# Side-chain swaps in a minibinder for a Pseudomonas amidohydrolase

The target is a PncC-family amidohydrolase from Pseudomonas.

Target sequence: MQNIEQAVHFLEKYNLVLSTAESATAGLLAATVAAVPGCDGVLESGFVVYSKRAMQSTLGVKPETLETFGMNSEEVAREMALGVLMASSADIILAITGAPTADDKRDQEVYDGAMCFACATRLAEHQGVTSETVTFPGDNNERRAAAARHALLRLPYYYERLRQTS

Starting binder: MAYIEELTPEQKELVRTFFAENFPDPDLAALAAEAVVNDPESFPINAEFNLRPDEPGSPYLRIEEDGVHLEEQD

Backbone model:
């Protein structure tokens, strides 16, 4: 909680309004921001898209991207972020996809707590997006909470990366 | 798990110096560094801070079990 106030202060300092796109964190990213006193000026909207169909229909994630890379990929996270950027008035978007490994029965090869993040923003004359994959230990709820905190604390880093590519 | 449960003063200085030297905006550099210094549990082992991943020889930070390491991009 304490360091999450830092994320809100960053958004305020740079006059950035955040919107979010989430799959596995199921709204926890937006909820984490909303728990900070004074968040009303920095959080605009949150989208939770839990299925491939919702990713496509709500956020415009391409069917080919889902087919080629799967839902739990940086490529999908990047398209989720761009989709919210196009659908909202927000200045900066955080997207999280991935499955905290809750269930060994489904996908034994891929899920060791890997979560994929993307950050998108409007730059002077174009849209920028950056992404990363980070593996979190712990149970599913610990991984979801860690992913939400990670994304928010990463904002100054993502923002600088995006500004340098313009 | 924690990853960086406790940073030594030397490791904190490494983090701050890395961001100060590699972020053109000093306010962003400070915010990014303090996020790591003050909340290492949000940055698991193998997390990286890589501003220019496509540029061979560029420096980046990596978080390892024994602390923070400065590396060069291949």
């Amino acid at each position: 909680m304490q360091n999450i106030e830092q994320a809100v202060h960053f958004l305020e300092k740079y006059n950035l309004v955040l919107s979010t796109a989430e799959s596995a964190t199921a709204g926890l990213l937006a909820a984490t921001v909303a728990a900070v006193p004074g968040c009303d000026g920095v959080l605009e909207s949150g989208f939770v898209v839990y299925s491939k169909r919702a990713m496509q229909s709500t956020l415009g994630v391409k069917p080919e991207t889902l087919e080629t890379f799967g839902m739990n990929s940086e490529e999908v996270a990047r398209e989720m972020a761009l989709g919210v950027l196009m659908a909202s008035s927000a200045d900066i978007i955080l997207a999280i996809t991935g499955a905290p490994t809750a269930d060994d029965k489904r996908d034994q090869e891929v899920y060791d707590g890997a979560m994929c993040f993307a950050c998108a923003t409007r730059l002077a004359e174009h849209q920028g997006v950056t992404s990363e994959t980070v593996t979190f230990p712990g149970d599913n709820n610990e991984r979801r909470a860690a992913a939400a905190r990670h994304a928010l604390l990463r904002l100054p880093y993502y923002y600088e990366r995006l500004r340098q590519t313009s | 798990m924690a990853y960086i449960e406790e940073l030594t003063p030397e490791q904190k200085e490494l983090v701050r110096t890395f961001f100060a030297e590699n972020f053109p905006d000093p306010d962003l550099a400070a915010l990014a560094a303090e996020a790591v210094v003050n909340d290492p549990e949000s940055f698991p082992i193998n997390a990286e801070f890589n501003l220019r991943p496509d540029e061979p020889g560029s420096p980046y930070l990596r978080i390892e079990e024994d602390g923070v390491h400065l590396e060069e991009q291949d």

Every structure and binding effect described here is a computer prediction, not a measurement.

## F23→Y + F43→R + L51→P

All three are binder loop residues. F23 rests against the target's Y157 and E160, F43 against its H150, L153 and R154, and L51 against its Y157 and R161.

In this variant, predicted recognition of the target is far poorer than in the starting design, which remains the baseline. No reliable pose emerges. Added polarity or proline's rigid backbone could disturb these contacts, but the swaps can't be judged separately.

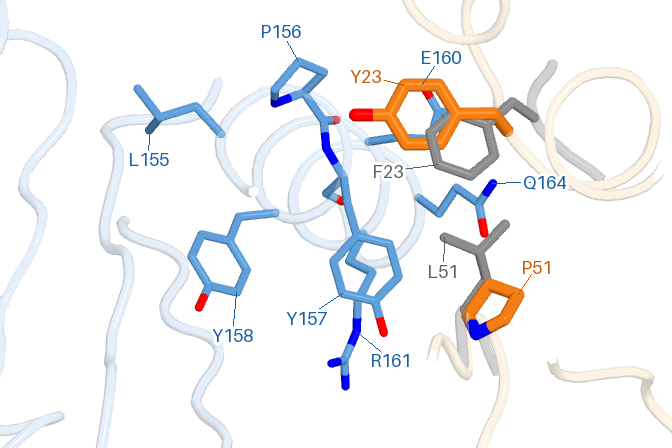
F23→Y and L51→P laid onto the baseline pose near target Y157, E160 and R161, with old side chains gray, new ones orange and target residues blue. In every panel, a dashed line is a polar contact in that particular model; the text counts only contacts that most of the models share.

## N50→S

The binder's loop residue N50 makes a backbone hydrogen bond with the target's Y157.

Here's what N50→S does to this binder: it raises predicted affinity, giving a new baseline. S50 keeps that bond and adds another backbone hydrogen bond, with target R161, while neighboring L51 trades target Y157 for E160. A smaller side chain may let the loop settle more comfortably.

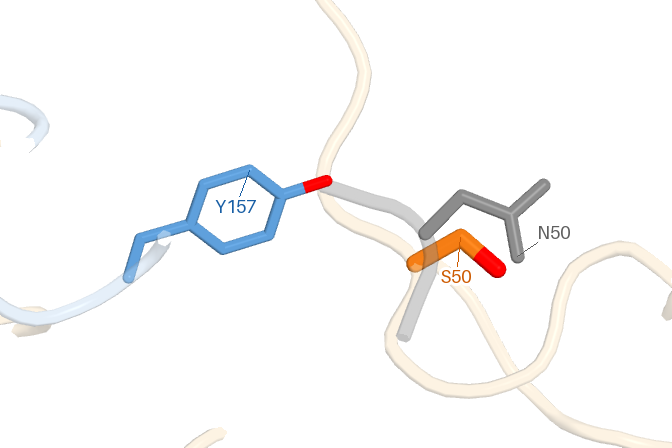
N50→S beside target Y157.

## L31→M + A35→I

Both sit in the binder's second helix. L31 leans on the target's F10 and P156, and A35 on its L153.

Predicted affinity for this variant goes up, and both swaps carry forward. M31 lies along target H9, F10 and K13, while I35 reaches target Q6, L153 and P156. Elsewhere, binder L51 gains contacts as P24 and L28 lose some. The pair probably fills the space between the target's terminal helices better, though neither swap can take sole credit.

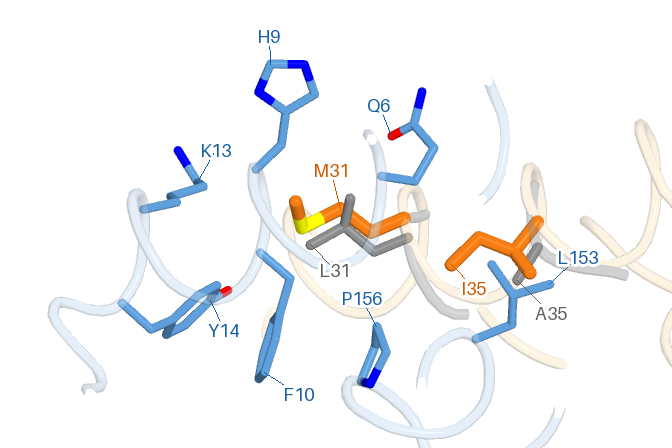
L31→M and A35→I among target Q6, H9, F10, K13, L153 and P156.

## D27→K + L51→I

D27, in the binder's second helix, forms a salt bridge with the target's K13. Binder L51 now touches target Y157, E160, R161 and Q164.

Against the baseline, modelled affinity following these swaps decreases sharply, so both are dropped. The complex has no dependable structure. Lysine would put like charges side by side, and isoleucine branches closer to the backbone than leucine; either could be responsible.

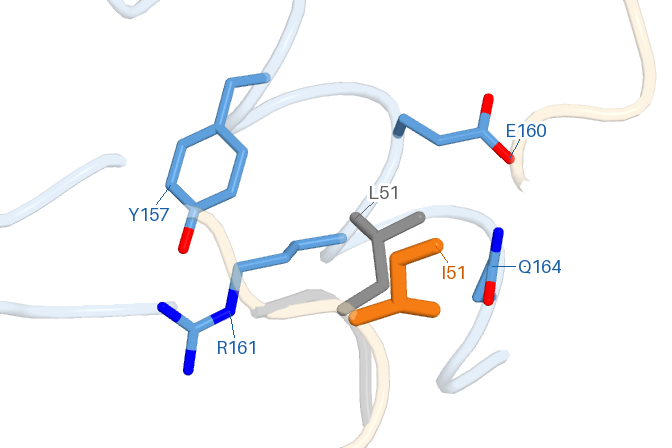
L51→I laid onto the baseline pose beside target Y157, E160, R161 and Q164.

## D25→E + M31→R

The binder's loop residue D25 hydrogen-bonds to the target's Y14 and forms a salt bridge with its R163. Binder M31 covers target H9, F10 and K13.

In this variant, computed recognition is much poorer than in the baseline, which stands. With no trustworthy pose, reasons are tentative. Glutamate may be too long for aspartate's polar contacts, and arginine would bring positive charge up to target F10 and K13.

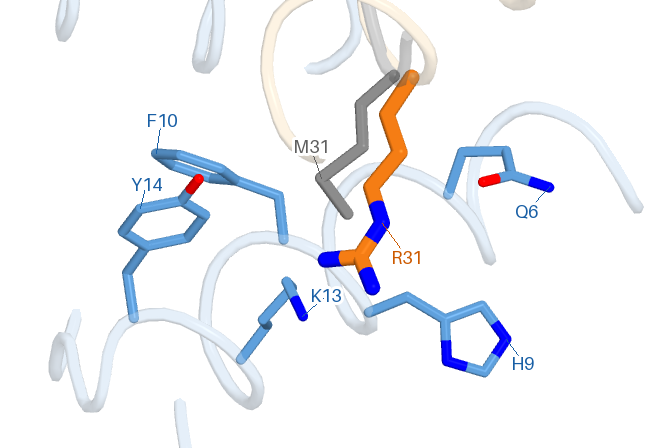
M31→R laid onto the baseline pose near target H9, F10 and K13.

## A2→E + F23→K + S50→Y

These swaps all fall in binder loops. A2 only grazes the target's P137, F23 lies against its Y157 and E160, and S50 makes backbone hydrogen bonds with its Y157 and R161.

Here's what the trio does: it greatly lowers predicted affinity, and is discarded. The binder can't be placed with confidence. Losing the ring at 23 is a plausible cause, as is crowding from tyrosine at 50.

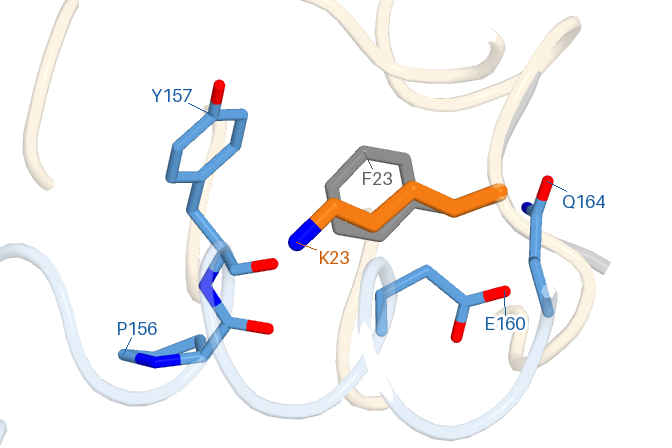
F23→K laid onto the baseline pose near target Y157 and E160.

## S50→D

This swap changes only the binder's S50, with its backbone hydrogen bonds to target Y157 and R161.

Predicted affinity goes up, and D50 joins the baseline. The same bonds remain, so the contacts don't explain the gain. Negative charge may suit the neighborhood of target R161, although no salt bridge appears.

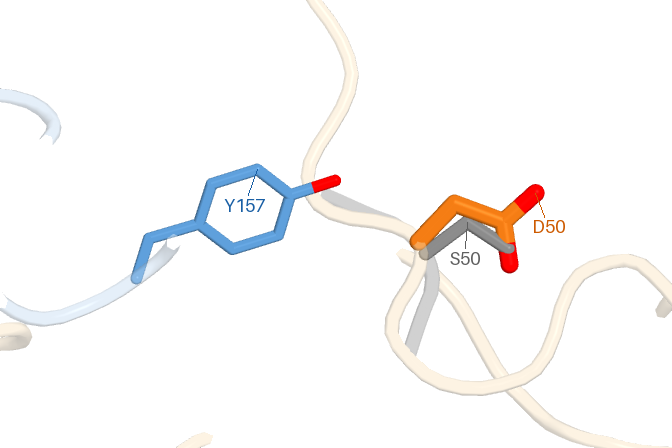
S50→D beside target Y157.

## D39→L

D39, in a loop after the binder's second helix, touches the target's N3 and hydrogen-bonds to it.

Computed affinity following D39→L decreases steeply from the baseline, and the swap is set aside. No convincing pose is found. Leucine's side chain can't hydrogen-bond, but there are no contacts to show whether that is the trouble in this particular sequence.

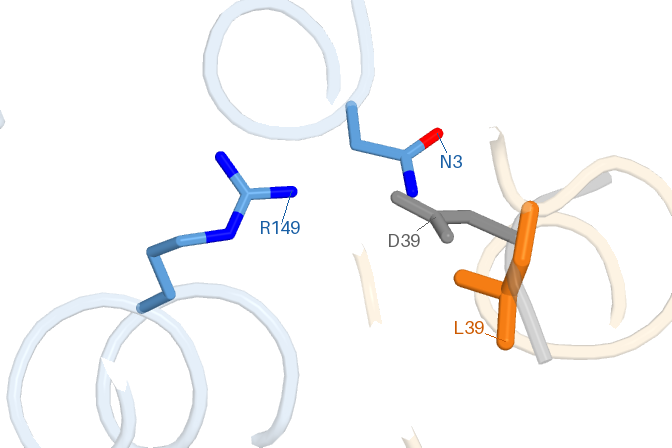
D39→L laid onto the baseline pose near target N3 and R149.

## V68→I

V68 lies in the binder's third strand and makes no consistent contact with the target.

In the V68→I variant, predicted recognition is about equal to that of the baseline, which keeps valine. I68 also stays clear of the target, so this conservative swap presumably has little to act on.

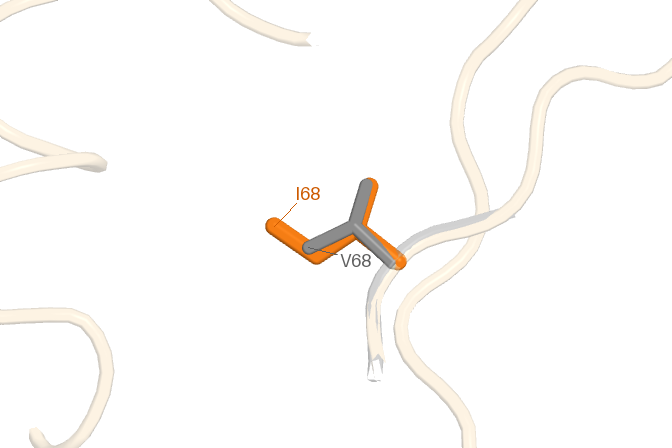
V68→I, with no target residue near enough to be drawn.

## L28→R + D50→E + R52→Y

L28, in the binder's second helix, nestles among target F10, Y14, P156 and E160, with a backbone hydrogen bond to Y14. In a binder loop, D50 bonds through the backbone with target Y157 and R161, and R52 hydrogen-bonds to target Q164.

Here's what these swaps do: they lower modelled affinity drastically, and none is kept. The pose is uncertain. Arginine in L28's largely nonpolar niche is the likeliest culprit, though the other swaps may contribute.

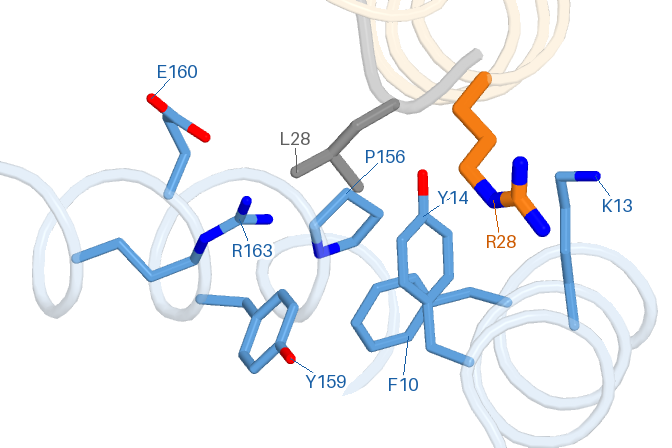
L28→R laid onto the baseline pose among target F10, Y14, P156 and E160.

## P24→K + D39→L + E71→M

The binder's loop residue P24 just brushes target E160 and Q164, and D39 hydrogen-bonds to target N3. E71, in the binder's third strand, has no lasting target contact.

Predicted affinity for this variant goes up, and all three enter the baseline. K24 makes a backbone hydrogen bond with target E160 and touches Q164. L39 rests on target N3 and L153, while M71 stays off the interface. Binder L28 and M31 regain contacts, as L51 and R52 lose some.

D39→L fared badly alone, so its effect appears to depend on its companions. Removing the proline may let the binder seat differently, but no variant tests that separately.

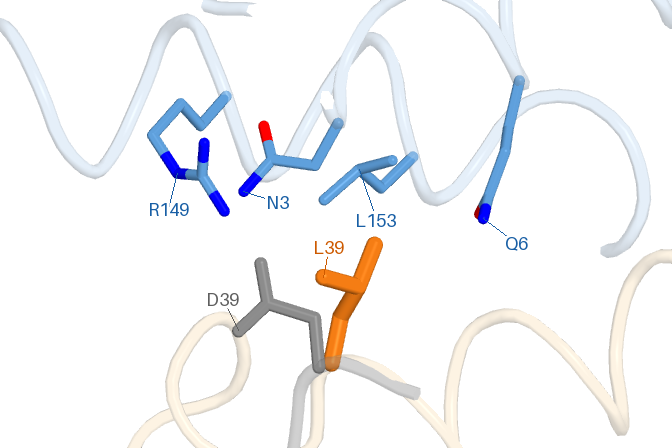
D39→L near target N3, Q6, R149 and L153.

## D27→E + L28→P + P53→L

Binder D27 pairs with the target's K13, and L28 sits among target F10, Y14, P156, Y159 and E160. P53, in a binder loop, skims target R161.

Relative to the baseline, predicted affinity decreases markedly, and the swaps are rejected. The pose shifts. E27 keeps the salt bridge and L53 meets target R161, but P28 touches only target Y14, and binder D25 loses its hold on that tyrosine. Proline likely fills too little of the niche and may distort the helix.

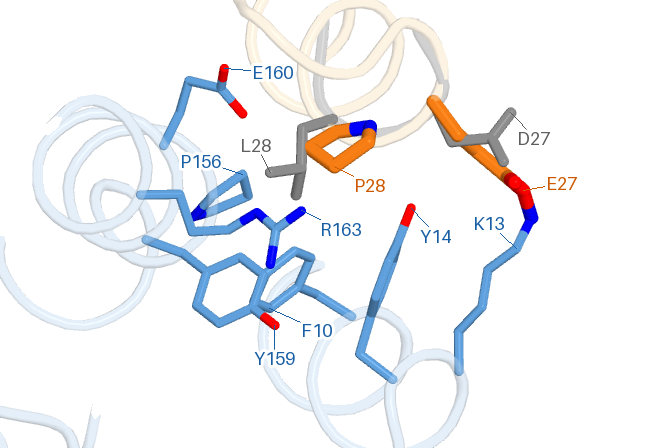
L28→P and D27→E near target F10, K13, Y14 and P156.

## K24→E + L28→P + L51→P

Binder K24 has a backbone hydrogen bond with target E160 and touches Q164. Binder L28 fills the niche beside target F10 and Y14, and L51 contacts target Y157 and R161.

In this variant, modelled recognition is far poorer, leaving the baseline unchanged. No pose can be trusted. The prolines remove leucine surface and constrain the backbone, while E24 may repel target E160.

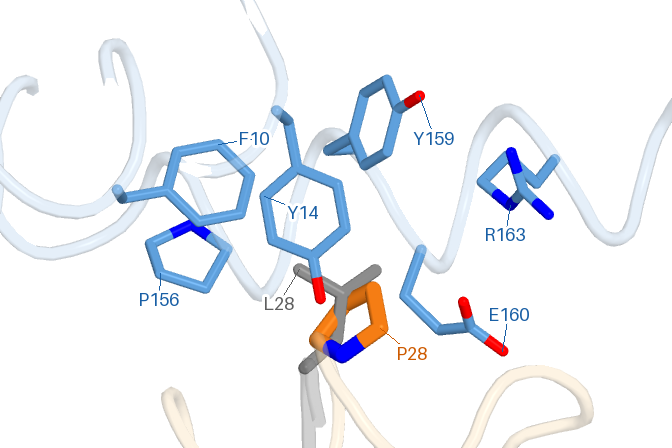
L28→P among target F10, Y14, P156, Y159 and E160.

## A32→Y + P44→M + L51→S

A32, in the binder's second helix, lightly touches target P156. In the binder's loops, P44 rests on target V134 and F136, and L51 on target Y157 and R161.

Here's what this combination does: it sharply lowers computed affinity, so it goes no further. The binder's placement is unresolved. Tyrosine may not fit at 32, methionine may loosen the loop, and serine gives up nonpolar surface.

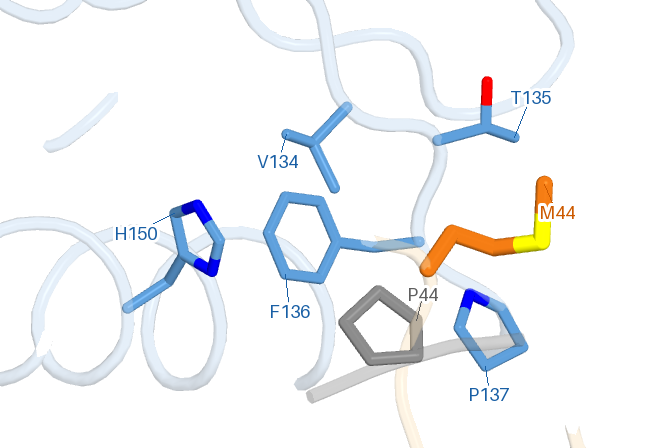
P44→M laid onto the baseline pose near target V134 and F136.

## Y3→W + N22→H + P53→D

The binder's loop residue Y3 touches target P137. N22, in its first helix, makes a backbone hydrogen bond with target Q164, and P53 grazes target R161.

Predicted affinity for this variant goes down, and the baseline stays. Yet W3 spreads over target F136, P137 and A146, H22 keeps the backbone bond, and D53 forms a salt bridge with target R161. These contacts don't account for the loss, which may reflect a cost to the binder's own shape.

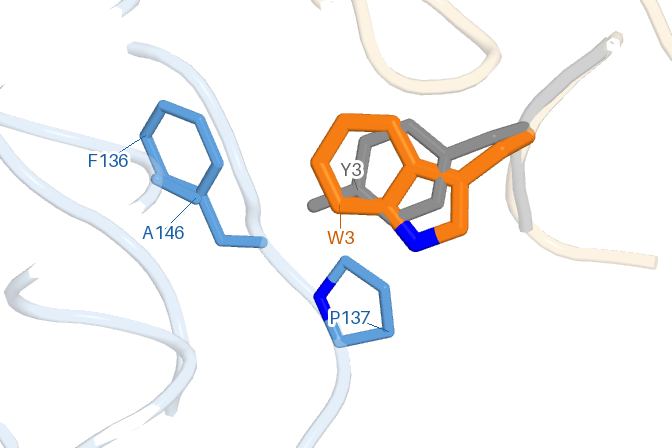
Y3→W beside target F136, P137 and A146.

## F49→W

F49, in the binder's first strand, lies against the target's R154 and Y157.

Modelled affinity following F49→W increases over the baseline, and the swap is adopted. W49 keeps the same partners, and binder F43 regains contact with target L153. The broader ring probably covers the arginine and tyrosine more fully.

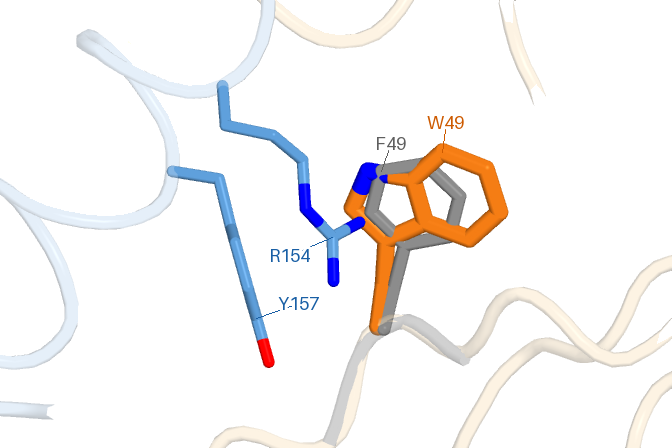
F49→W against target R154 and Y157.

## F23→Y

The binder's F23, still against target Y157 and E160, now gains a hydroxyl with no other change.

In the F23→Y variant, predicted recognition is much poorer than in the baseline, so phenylalanine stays. No credible pose forms. The site may lack room or a hydrogen-bond partner for the hydroxyl. This swap could also have been enough to undo the first variant.

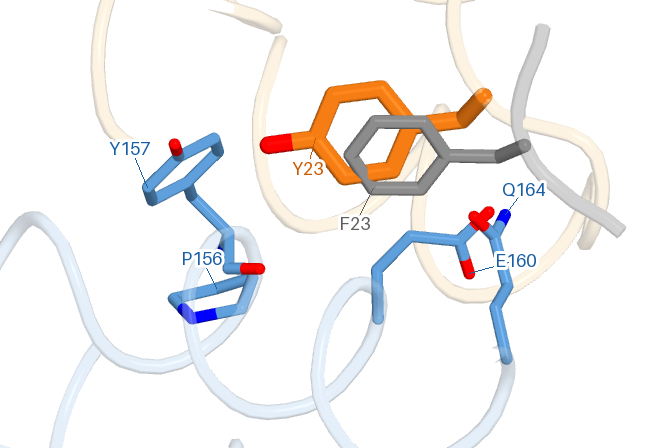
F23→Y near target P156, Y157, E160 and Q164.

## F23→R + D27→I + L51→Q

Binder F23 contacts target Y157 and E160, D27 touches target K13, and L51 leans on target Y157 and R161.

Here's what these swaps do: they lower predicted affinity severely, and are not kept. There is no reliable pose to inspect. Polar replacements for the nonpolar residues around target Y157 are a likely cause, though isoleucine also removes the negative charge near target K13.

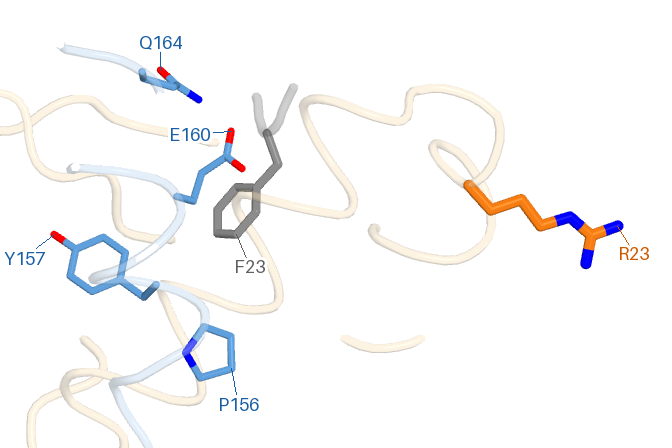
F23→R laid onto the baseline pose near target Y157 and E160.

## The best design

The baseline reached with F49→W is the best overall. It carries P24→K + L31→M + A35→I + D39→L + F49→W + N50→D + E71→M, has a confidently modelled interface, and is predicted to bind far better than the start.

Final sequence: MAYIEELTPEQKELVRTFFAENFKDPDLAAMAAEIVVNLPESFPINAEWDLRPDEPGSPYLRIEEDGVHLMEQD

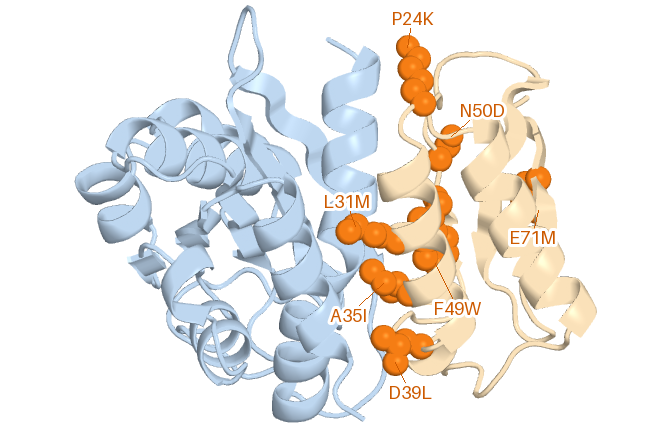
The final complex, with the target pale blue, the binder pale orange and side chains that differ from the start as orange spheres.

## What this target wants

The predictions favor nonpolar side chains across the target's terminal helices. Binder L28, M31 and I35 cover the patch around target F10, Y14, L153 and P156. Binder F43 and P44 extend that cover toward target H150 and F136. Leucine at binder position 39 is favored only in combination.

Around target Y157, the models prefer phenylalanine at binder position 23, tryptophan at 49 and leucine at 51, although 51 was never changed alone. At 50, aspartate does better than serine, and serine better than asparagine. Along the rim, binder D25 pairs with target Y14 and R163, D27 sits by target K13, and K24 makes a backbone bond with target E160.

The clearest predicted penalty to avoid in the final design is tyrosine at binder position 23. Charged residues at 23, 28 or 31, proline at 28 and replacements at 51 also look risky, though all were tried alongside other swaps.